The target is a bacterial potassium uptake protein of the TrkA family, possibly a single domain of it. Its binding site lies mostly on strands, where hydrophobic side chains sit among polar and charged ones. All structures here come from modeling, and every verdict on binding is a prediction drawn from them.

Target sequence: MKTIAVIGISGFGMHLCKFLSKQGVQVLAMDINEERVDLVKPYVHRAVICDATRRMSLVDHELELFDGVVVSLGERIDTSVLVTLYLKQLGVKMIVAKATSPDHEEILMNIGATRVVSPEKEMARTLAHQLGSRNLLQYVQLDAEYSVIELPPPAAWLGKSMGEIQVRRSWSVQVLLIHHHTDPGKTIIPDGDHRFTTDDRLVVIGREPALNRLKAAT

The starting binder, a 93-residue miniprotein: SNPNDIRVVVEKLTSNQFFLTMEAMNYAAPFAGLDLDAGLLGIKDGKFSLEIILRDRKLSAKQLKQLVENVLDMLGIDLDDVIITVTGDDDDQ

A model of the two together, with the target as the first chain:
């Protein structure tokens, strides 16, 4: 059974608590505001009113025994940083922290956050790619460097095999999966002999510059 | 566990490798219509274990392993630095 604590229960934190609980995760929700705690209480295993800037509050709830802790306190950068530092000092194995600016992100990473997320920036980037791209079927950014996209093959690839194109070496992308628009349910992992057709839909992972080159060639 | 499920476990990932691989699998699979979940299995000695479960059998165990290896390779993860275990499809030719 996975156990996750979420500190800060407004916006991102509230949705995270609900989604984790639906997946069967045992969630401890923590917030200093009683009304937010009352709102989340029906959805989680436990909800407590707590001032997380007090180190003993973190110790008293045994957060170092949890599988992970999420810090969703981005409106108060000082509070976010202090709580993240305390969790690191307590030996919490996985610390996921929300950041609201590049400097905030850099600070959180430097003091020991395992992962830093910037939900508004990440969603804005995804939406901008969806609204501004031609021929791109789907797009998601994984981090600052890598993304996964779905697109039809570039015109220059049609009739050629993956081996003839040297997709990995010459284009620096990985075609993970191919499915066909006209034949749902057929999904393959391509090999060097696969020849691209207009029916192919490619699922591709790569770094942003390589994916931008691929998109421009489509 | 469901006997129709195919499972791949990747052990000894760093935290960054774990999150990137997990997200790559969870986003790429739905783009191609696969019923797949990737998630945290555990953390041991500061290393993360990723569990990948394919529920719809649209790929064989060998194919799922190859998909996972292709993701790890693109992300710059040396396959010699991790442990990959596959279960669930004993009849895959």
């Amino acid at each position: 059974m996975k156990t996750i604590a979420v500190i800060g229960i407004s916006g991102f934190g509230m949705h995270l608590c609900k989604f984790l609980s639906k997946q069967g995760v045992q969630v401890l929700a923590m917030d200093i505001n009683e009304e937010r705690v009352d709102l989340v209480k029906p959805y989680v295993h436990r909800a407590v009113i707590c001032d997380a800037t007090r180190r003993m509050s973190l110790v008293d709830h045994e957060l170092e025994l949890f599988d992970g802790v999420v810090v969703s306190l981005g409106e108060r950068i000082d509070t976010s940083v202090l709580v993240t530092l305390y969790l690191k000092q307590l030996g919490v194995k996985m610390i996921v922290a929300k950041a609201t600016s590049p400097d905030h992100e850099e600070i959180l990473m430097n003091i020991g956050a395992t992962r830093v997320v910037s939900p508004e920036k990440e969603m804005a980037r995804t939406l901008a790619h969806q609204l501004g791209s031609r021929n791109l079927l789907q797009y998601v950014q994984l981090d600052a460097e890598y993304s996964v996209i779905e697109l039809p093959p570039p015109a220059a690839w049609l009739g050629k095999s993956m081996g003839e194109i040297q997709v990995r070496r010459s284009w620096s992308v990985q075609v993970l999966l191919i499915h066909h628009h006209t034949d749902p349910g057929k999904t393959i992992i391509p090999d060097g002999d696969h020849r691209f057709t207009t029916d192919d839909r490619l699922v591709v992972i790569g770094r942003e510059p390589a994916l931008n080159r691929l998109k421009a060639a489509t | 566990s469901n006997p129709n499920d195919i499972r791949v476990v990747v052990e000894k990932l760093t935290s960054n490798q774990f999150f990137l691989t997990m997200e790559a699998m969870n986003y790429a699979a739905p783009f191609a219509g696969l019923d797949l979940d990737a998630g945290l299995l555990g953390i041991k000695d500061g290393k993360f274990s990723l569990e990948i479960i394919l529920r719809d059998r649209k790929l064989s165990a060998k194919q799922l392993k190859q998909l996972v290896e292709n993701v790890l390779d693109m992300l710059g993860i040396d396959l010699d630095d991790v442990i990959i275990t596959v279960t669930g499809d004993d009849d895959d030719q």

The binder meets the site mainly through two helices. Substitutions are always in the binder, and each mutant is built on and compared with the running best, initially the starting design.

## Mutant 1

What does Q63->D + M74->E do in the binder's second helix?

Predicted affinity is higher, and this becomes the running best. M74 packed against target R168; E74 forms a salt bridge with it and adds a backbone hydrogen bond with target Y146. D63 touches target I189 as Q63 did. The new charge pair is a plausible cause, though neither substitution is tested alone.

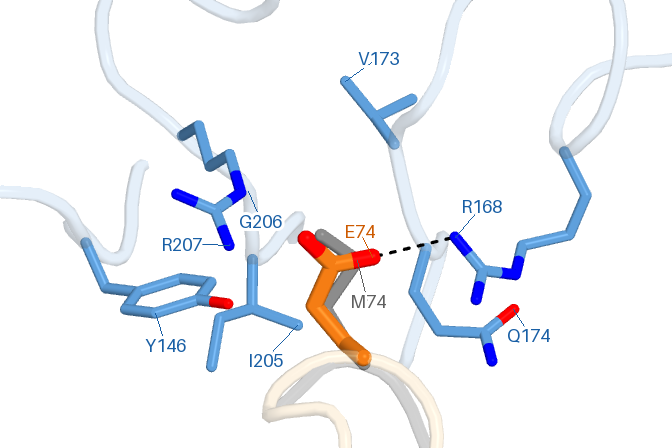
M74->E near target Y146, R168 and Q174, with the old side chain gray, the new one orange and target residues blue. The close-ups each come from a single predicted structure, whose polar contacts are dashed; the description keeps to bonds found in a majority of the models.

## Mutant 2

How does M22->R + P30->K + L41->Q fare?

It comes out ahead in the prediction and is carried forward. The contacts do not explain why: none of these positions held the target steadily before, R22 now sits near the like-charged target R115, and binder E23 loses its salt bridge there. Removing a proline may steady the first helix.

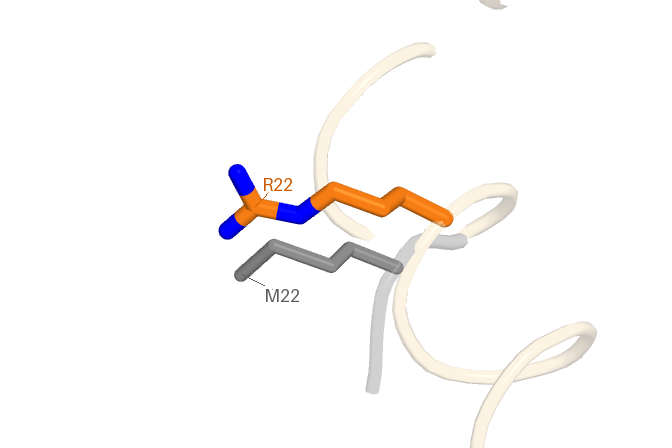
M22->R, with no target residue near enough to draw.

## Mutant 3

What follows from A28->N + F31->S + E74->V?

The mutant is expected to be a far weaker binder, with no reliable placement on the target. F31 had nestled among target V140, V148, I149 and V203, a patch serine is probably too small and polar to cover. Valine cannot keep E74's salt bridge, and asparagine brings polarity near target L176.

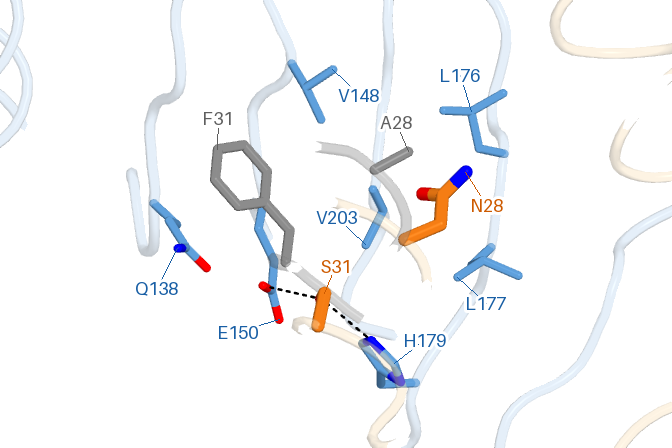
F31->S + A28->N near target V148, L176, L177 and V203.

## Mutant 4

Does K58->L + L67->H + N70->D change the prediction?

Yes, it falls far behind. L58 gains contact with target G185, and D70 hydrogen-bonds to target Q174, which N70 only packed against. H67 keeps leucine's neighbors, target L176, L177 and I189, but its polar ring may suit these greasy side chains poorly.

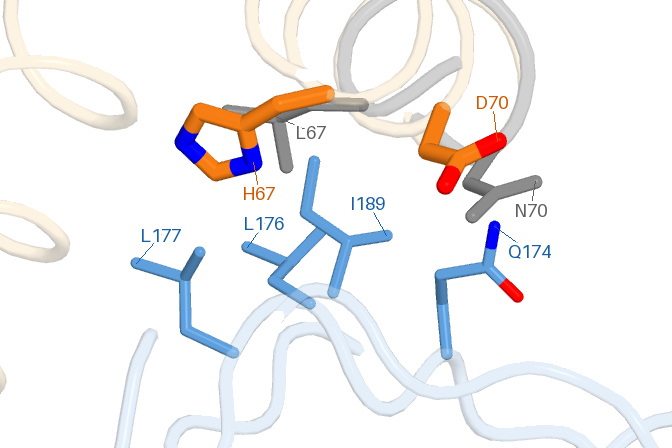
L67->H + N70->D beside target Q174, L176, L177 and I189.

## Mutant 5

What about A28->R + L34->F + L75->F?

Predicted affinity is much lower, and the model finds no dependable complex. A28 lay just off a hydrophobic target patch, L34 in a loop against target L177 and T187, and L75 against target Y146 and I205. Every replacement is larger, so crowding is plausible, as is burial of arginine's charge.

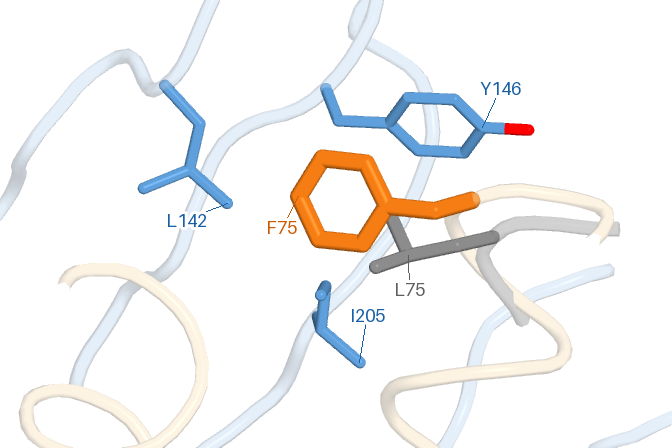
L75->F laid onto the earlier design's pose, near target L142, Y146 and I205.

## Mutant 6

How does the second helix take L67->Q + L75->I?

The pair is predicted to be very harmful. Q67 loses leucine's contact with target L176, while I75 keeps target Y146 but loses I205. Polarity at one position and altered branching at the other probably loosen the hydrophobic fit.

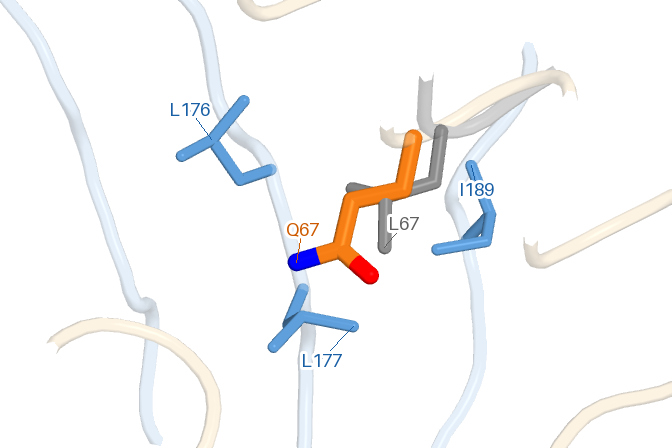
L67->Q beside target L176, L177 and I189.

## Mutant 7

Where does Y27->L + D63->V + L75->M land?

It lands far behind in the prediction. In the first helix, L27 adds target V148 to tyrosine's contact with V140, and V63 still touches target I189. However, M75 loses target I205, and binder F31 slips from target Y139 and V140. Those losses may outweigh the gain.

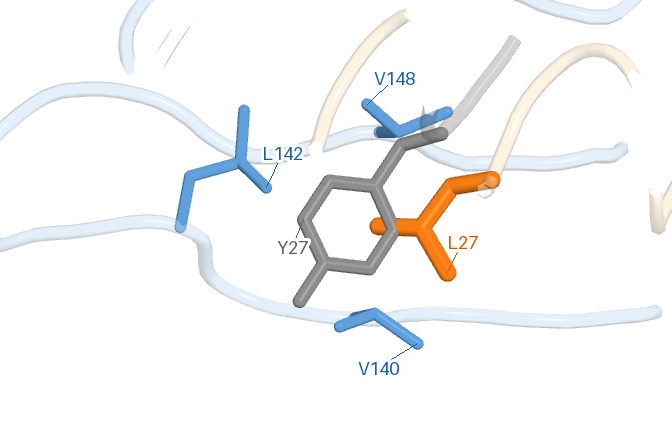
Y27->L near target V140, L142 and V148.

## Mutant 8

What happens with K58->S + N70->H + L75->Y?

The mutant is predicted to bind much more weakly, and it shifts position. None of the new residues holds a steady contact, whereas N70 had touched target Q174 and L75 target Y146 and I205. Tyrosine may be too bulky for leucine's place.

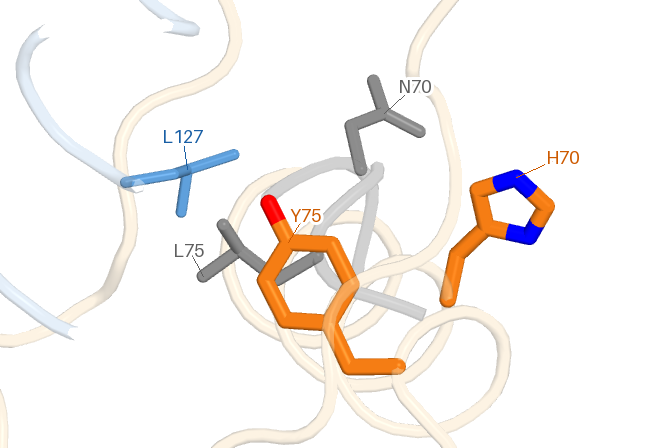
N70->H + L75->Y, with the old binder laid onto the new pose and target L127 drawn.

## Mutant 9

What is the effect of Y27->V + N70->Y + E74->F?

This is expected to be a stronger binder and becomes the running best. F74 gives up the salt bridge with target R168 but packs against that residue and adds target S172 and V173. Y70 extends beyond target Q174 to I189 and hydrogen-bonds to the P190 backbone. V27 adds target V148. Broader packing seems to repay both the lost charge pair and binder L75's lost contact with target I205, though the credit cannot be divided.

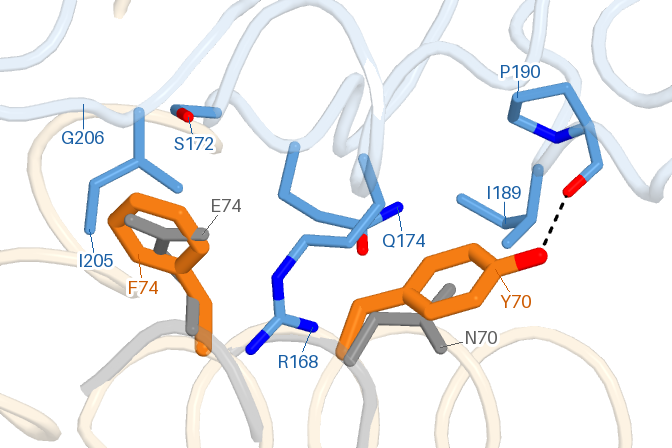
E74->F + N70->Y among target R168, S172, Q174, I189 and P190.

## Mutant 10

What does R22->M + Y70->N do by restoring two starting residues?

Predicted affinity is lower. Neither residue at position 22 holds the target steadily here. N70 only grazes target Q174 and I189 and loses the hydrogen bond to P190, suggesting that tyrosine's reach and hydroxyl are useful.

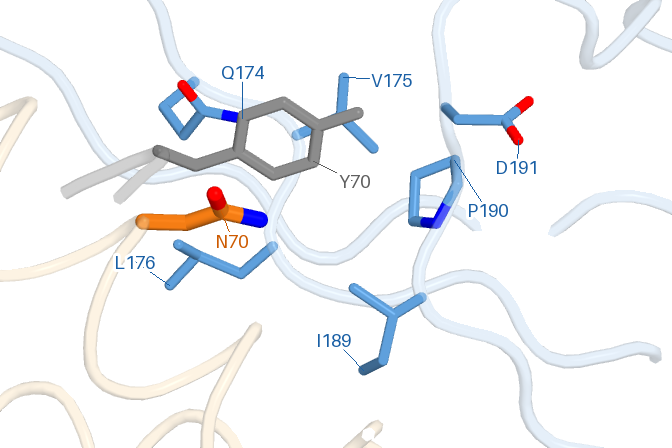
Y70->N near target Q174, I189 and P190.

## Mutant 11

How does A24->V + D63->M compare?

It comes out behind in the prediction. V24 packs against target L142 and I205, which alanine only brushed, and M63 adds target I188. Yet binder F31 loses its backbone hydrogen bond with target H179, so the extra bulk may nudge the first helix.

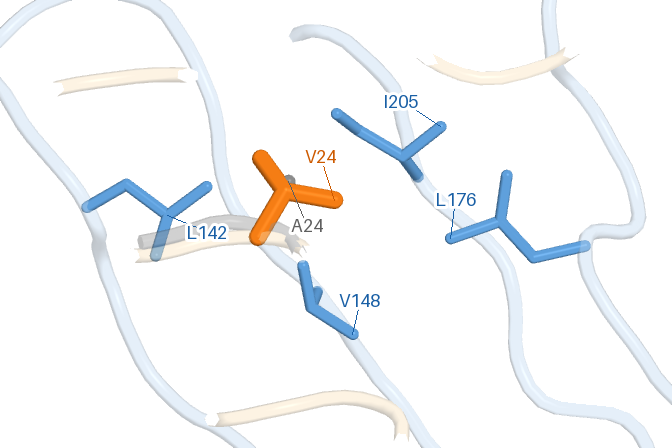
A24->V near target L142, V148, L176 and I205.

## Mutant 12

What comes of A24->Y + F31->S + F74->D?

A far weaker binder is expected, and no trustworthy pose emerges. Both broadly packed phenylalanines give way to small polar residues. Even if aspartate could pair with target R168, it could hardly cover the same surface, and Y24 may crowd target L142 and I205.

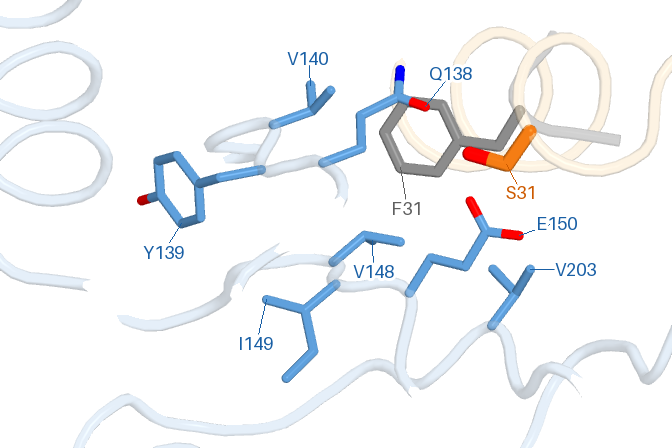
F31->S near target V140, V148, I149 and V203.

## Mutant 13

Does E23->D + L67->Y alter binding?

The mutant is predicted to bind more weakly. D23 forms a salt bridge with target R115, which E23 only skimmed, and Y67 adds target L177 to L176 and I189. These gains leave the result unexplained, though the ring may fit less comfortably than leucine.

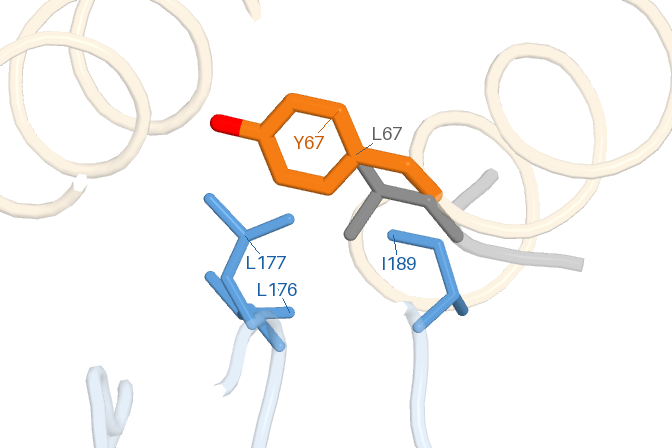
L67->Y beside target L176, L177 and I189.

## Mutant 14

How does F31->Q + F74->Y turn out?

Predicted affinity is far lower. Y74 keeps phenylalanine's contacts and adds a hydrogen bond to the target S172 backbone. Q31 keeps the backbone bond with target H179, but its packing shrinks to target V203. Losing the ring at position 31 is therefore the likelier cause.

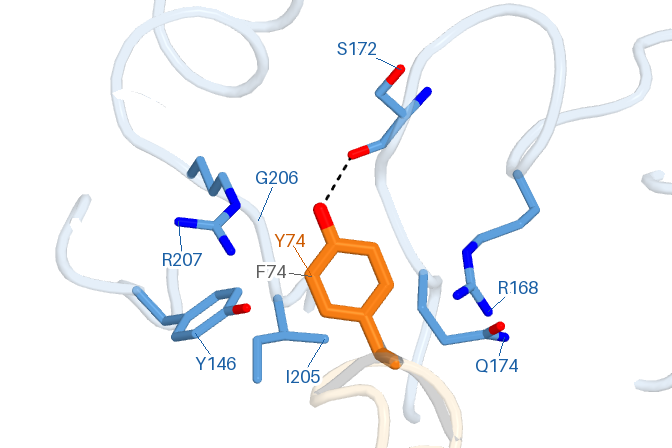
F74->Y near target Y146, R168 and S172, with the old binder laid onto the new pose.

## Mutant 15

What does A24->V + V71->Q + D73->L bring?

The combination is predicted to be very harmful. V24 again packs against target L142 and I205. Q71 puts a polar amide where valine met target L176, and L73 gives up aspartate's salt bridge with target R168. Either mismatch could contribute.

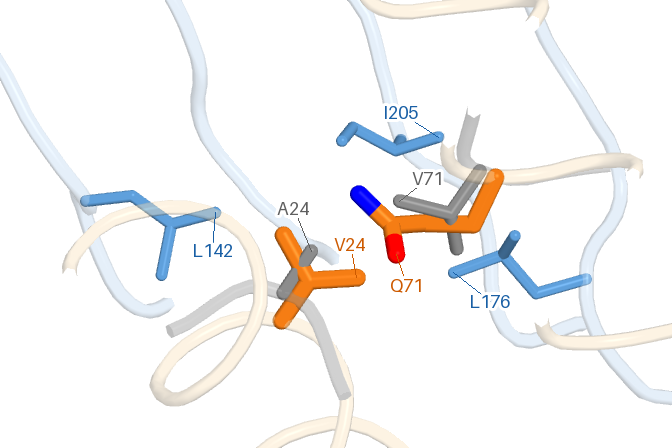
A24->V + V71->Q near target L142, L176 and I205.

## Mutant 16

Where does L20->F + F31->D + D63->L leave the binder?

It ends up far behind in the prediction, with no convincing bound arrangement. L20 had touched target D143 and Y146, and D63 target I189. The likeliest problem is D31, which would bring a negative charge to a hydrophobic patch beside target E150.

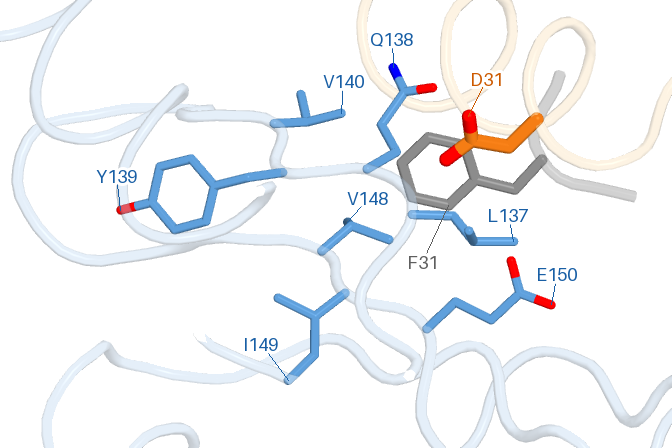
F31->D near target V140, V148, I149 and E150.

## Mutant 17

What about A28->V + F31->L + F74->Q?

Much weaker binding is predicted, and the binder cannot be placed with confidence. Leucine keeps position 31 hydrophobic but lacks the flat ring, glutamine removes the ring beside target R168, and valine may crowd target L176 and L177. Their effects cannot be separated.

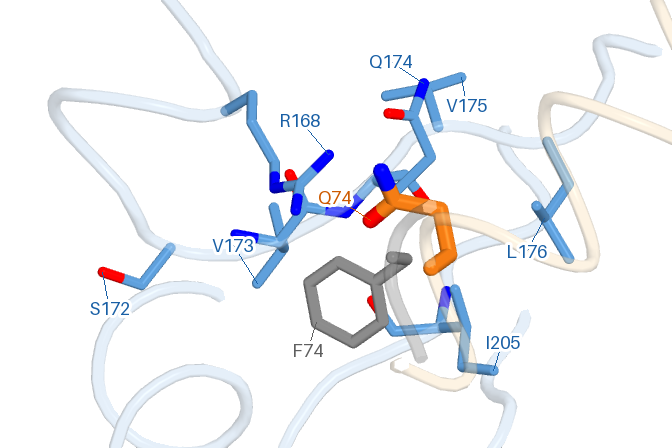
F74->Q laid onto the earlier design's pose, near target R168, V173, Q174 and I205.

## Mutant 18

How does F19->K + D73->Y + F74->L fare?

Predicted affinity is much lower, and the binder moves. K19 loses phenylalanine's packing against target R115, perhaps through charge repulsion. Y73 trades the salt bridge with target R168 for a hydrogen bond and packing, while L74 retains only target Q174 and I205.

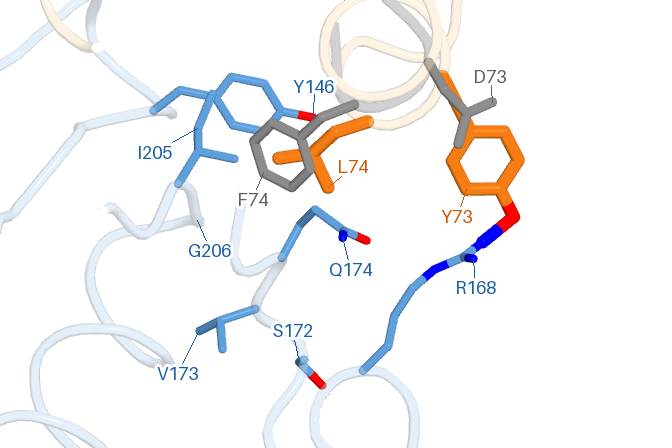
F74->L + D73->Y near target R168, Q174 and I205.

## What the predictions favor

The overall best is mutant 9, expected to be a far stronger binder than the start, with a confidently modeled interface. It carries M22->R + Y27->V + P30->K + L41->Q + Q63->D + N70->Y + M74->F.

Final sequence: SNPNDIRVVVEKLTSNQFFLTREAMNVAAKFAGLDLDAGLQGIKDGKFSLEIILRDRKLSAKDLKQLVEYVLDFLGIDLDDVIITVTGDDDDQ

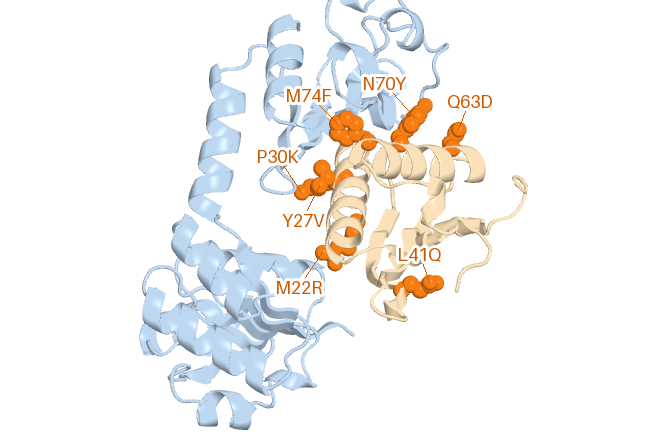
The final complex, with the target pale blue, the binder pale orange and side chains that differ from the start as orange spheres.

Because substitutions came in groups, these preferences are inferences. The predictions favor phenylalanine at binder position 31, covering target V140, V148, I149 and V203; every mutant replacing it falls far behind. They favor another phenylalanine at 74, between target Y146, R168 and I205, although glutamate also appears in an improved mutant. Tyrosine at 70 reaches target I189 and P190, while aspartate at 73 pairs with target R168.

Around these, the predictions favor aliphatic side chains on the binder: V27 against target V140 and V148, L67 and V71 against target L176, and L75 against target Y146. They argue against enlarging binder A24 or A28, placing polar groups at 31, 67 or 71, and replacing L75, even with a similar residue. Added contacts alone do not guarantee higher predicted affinity.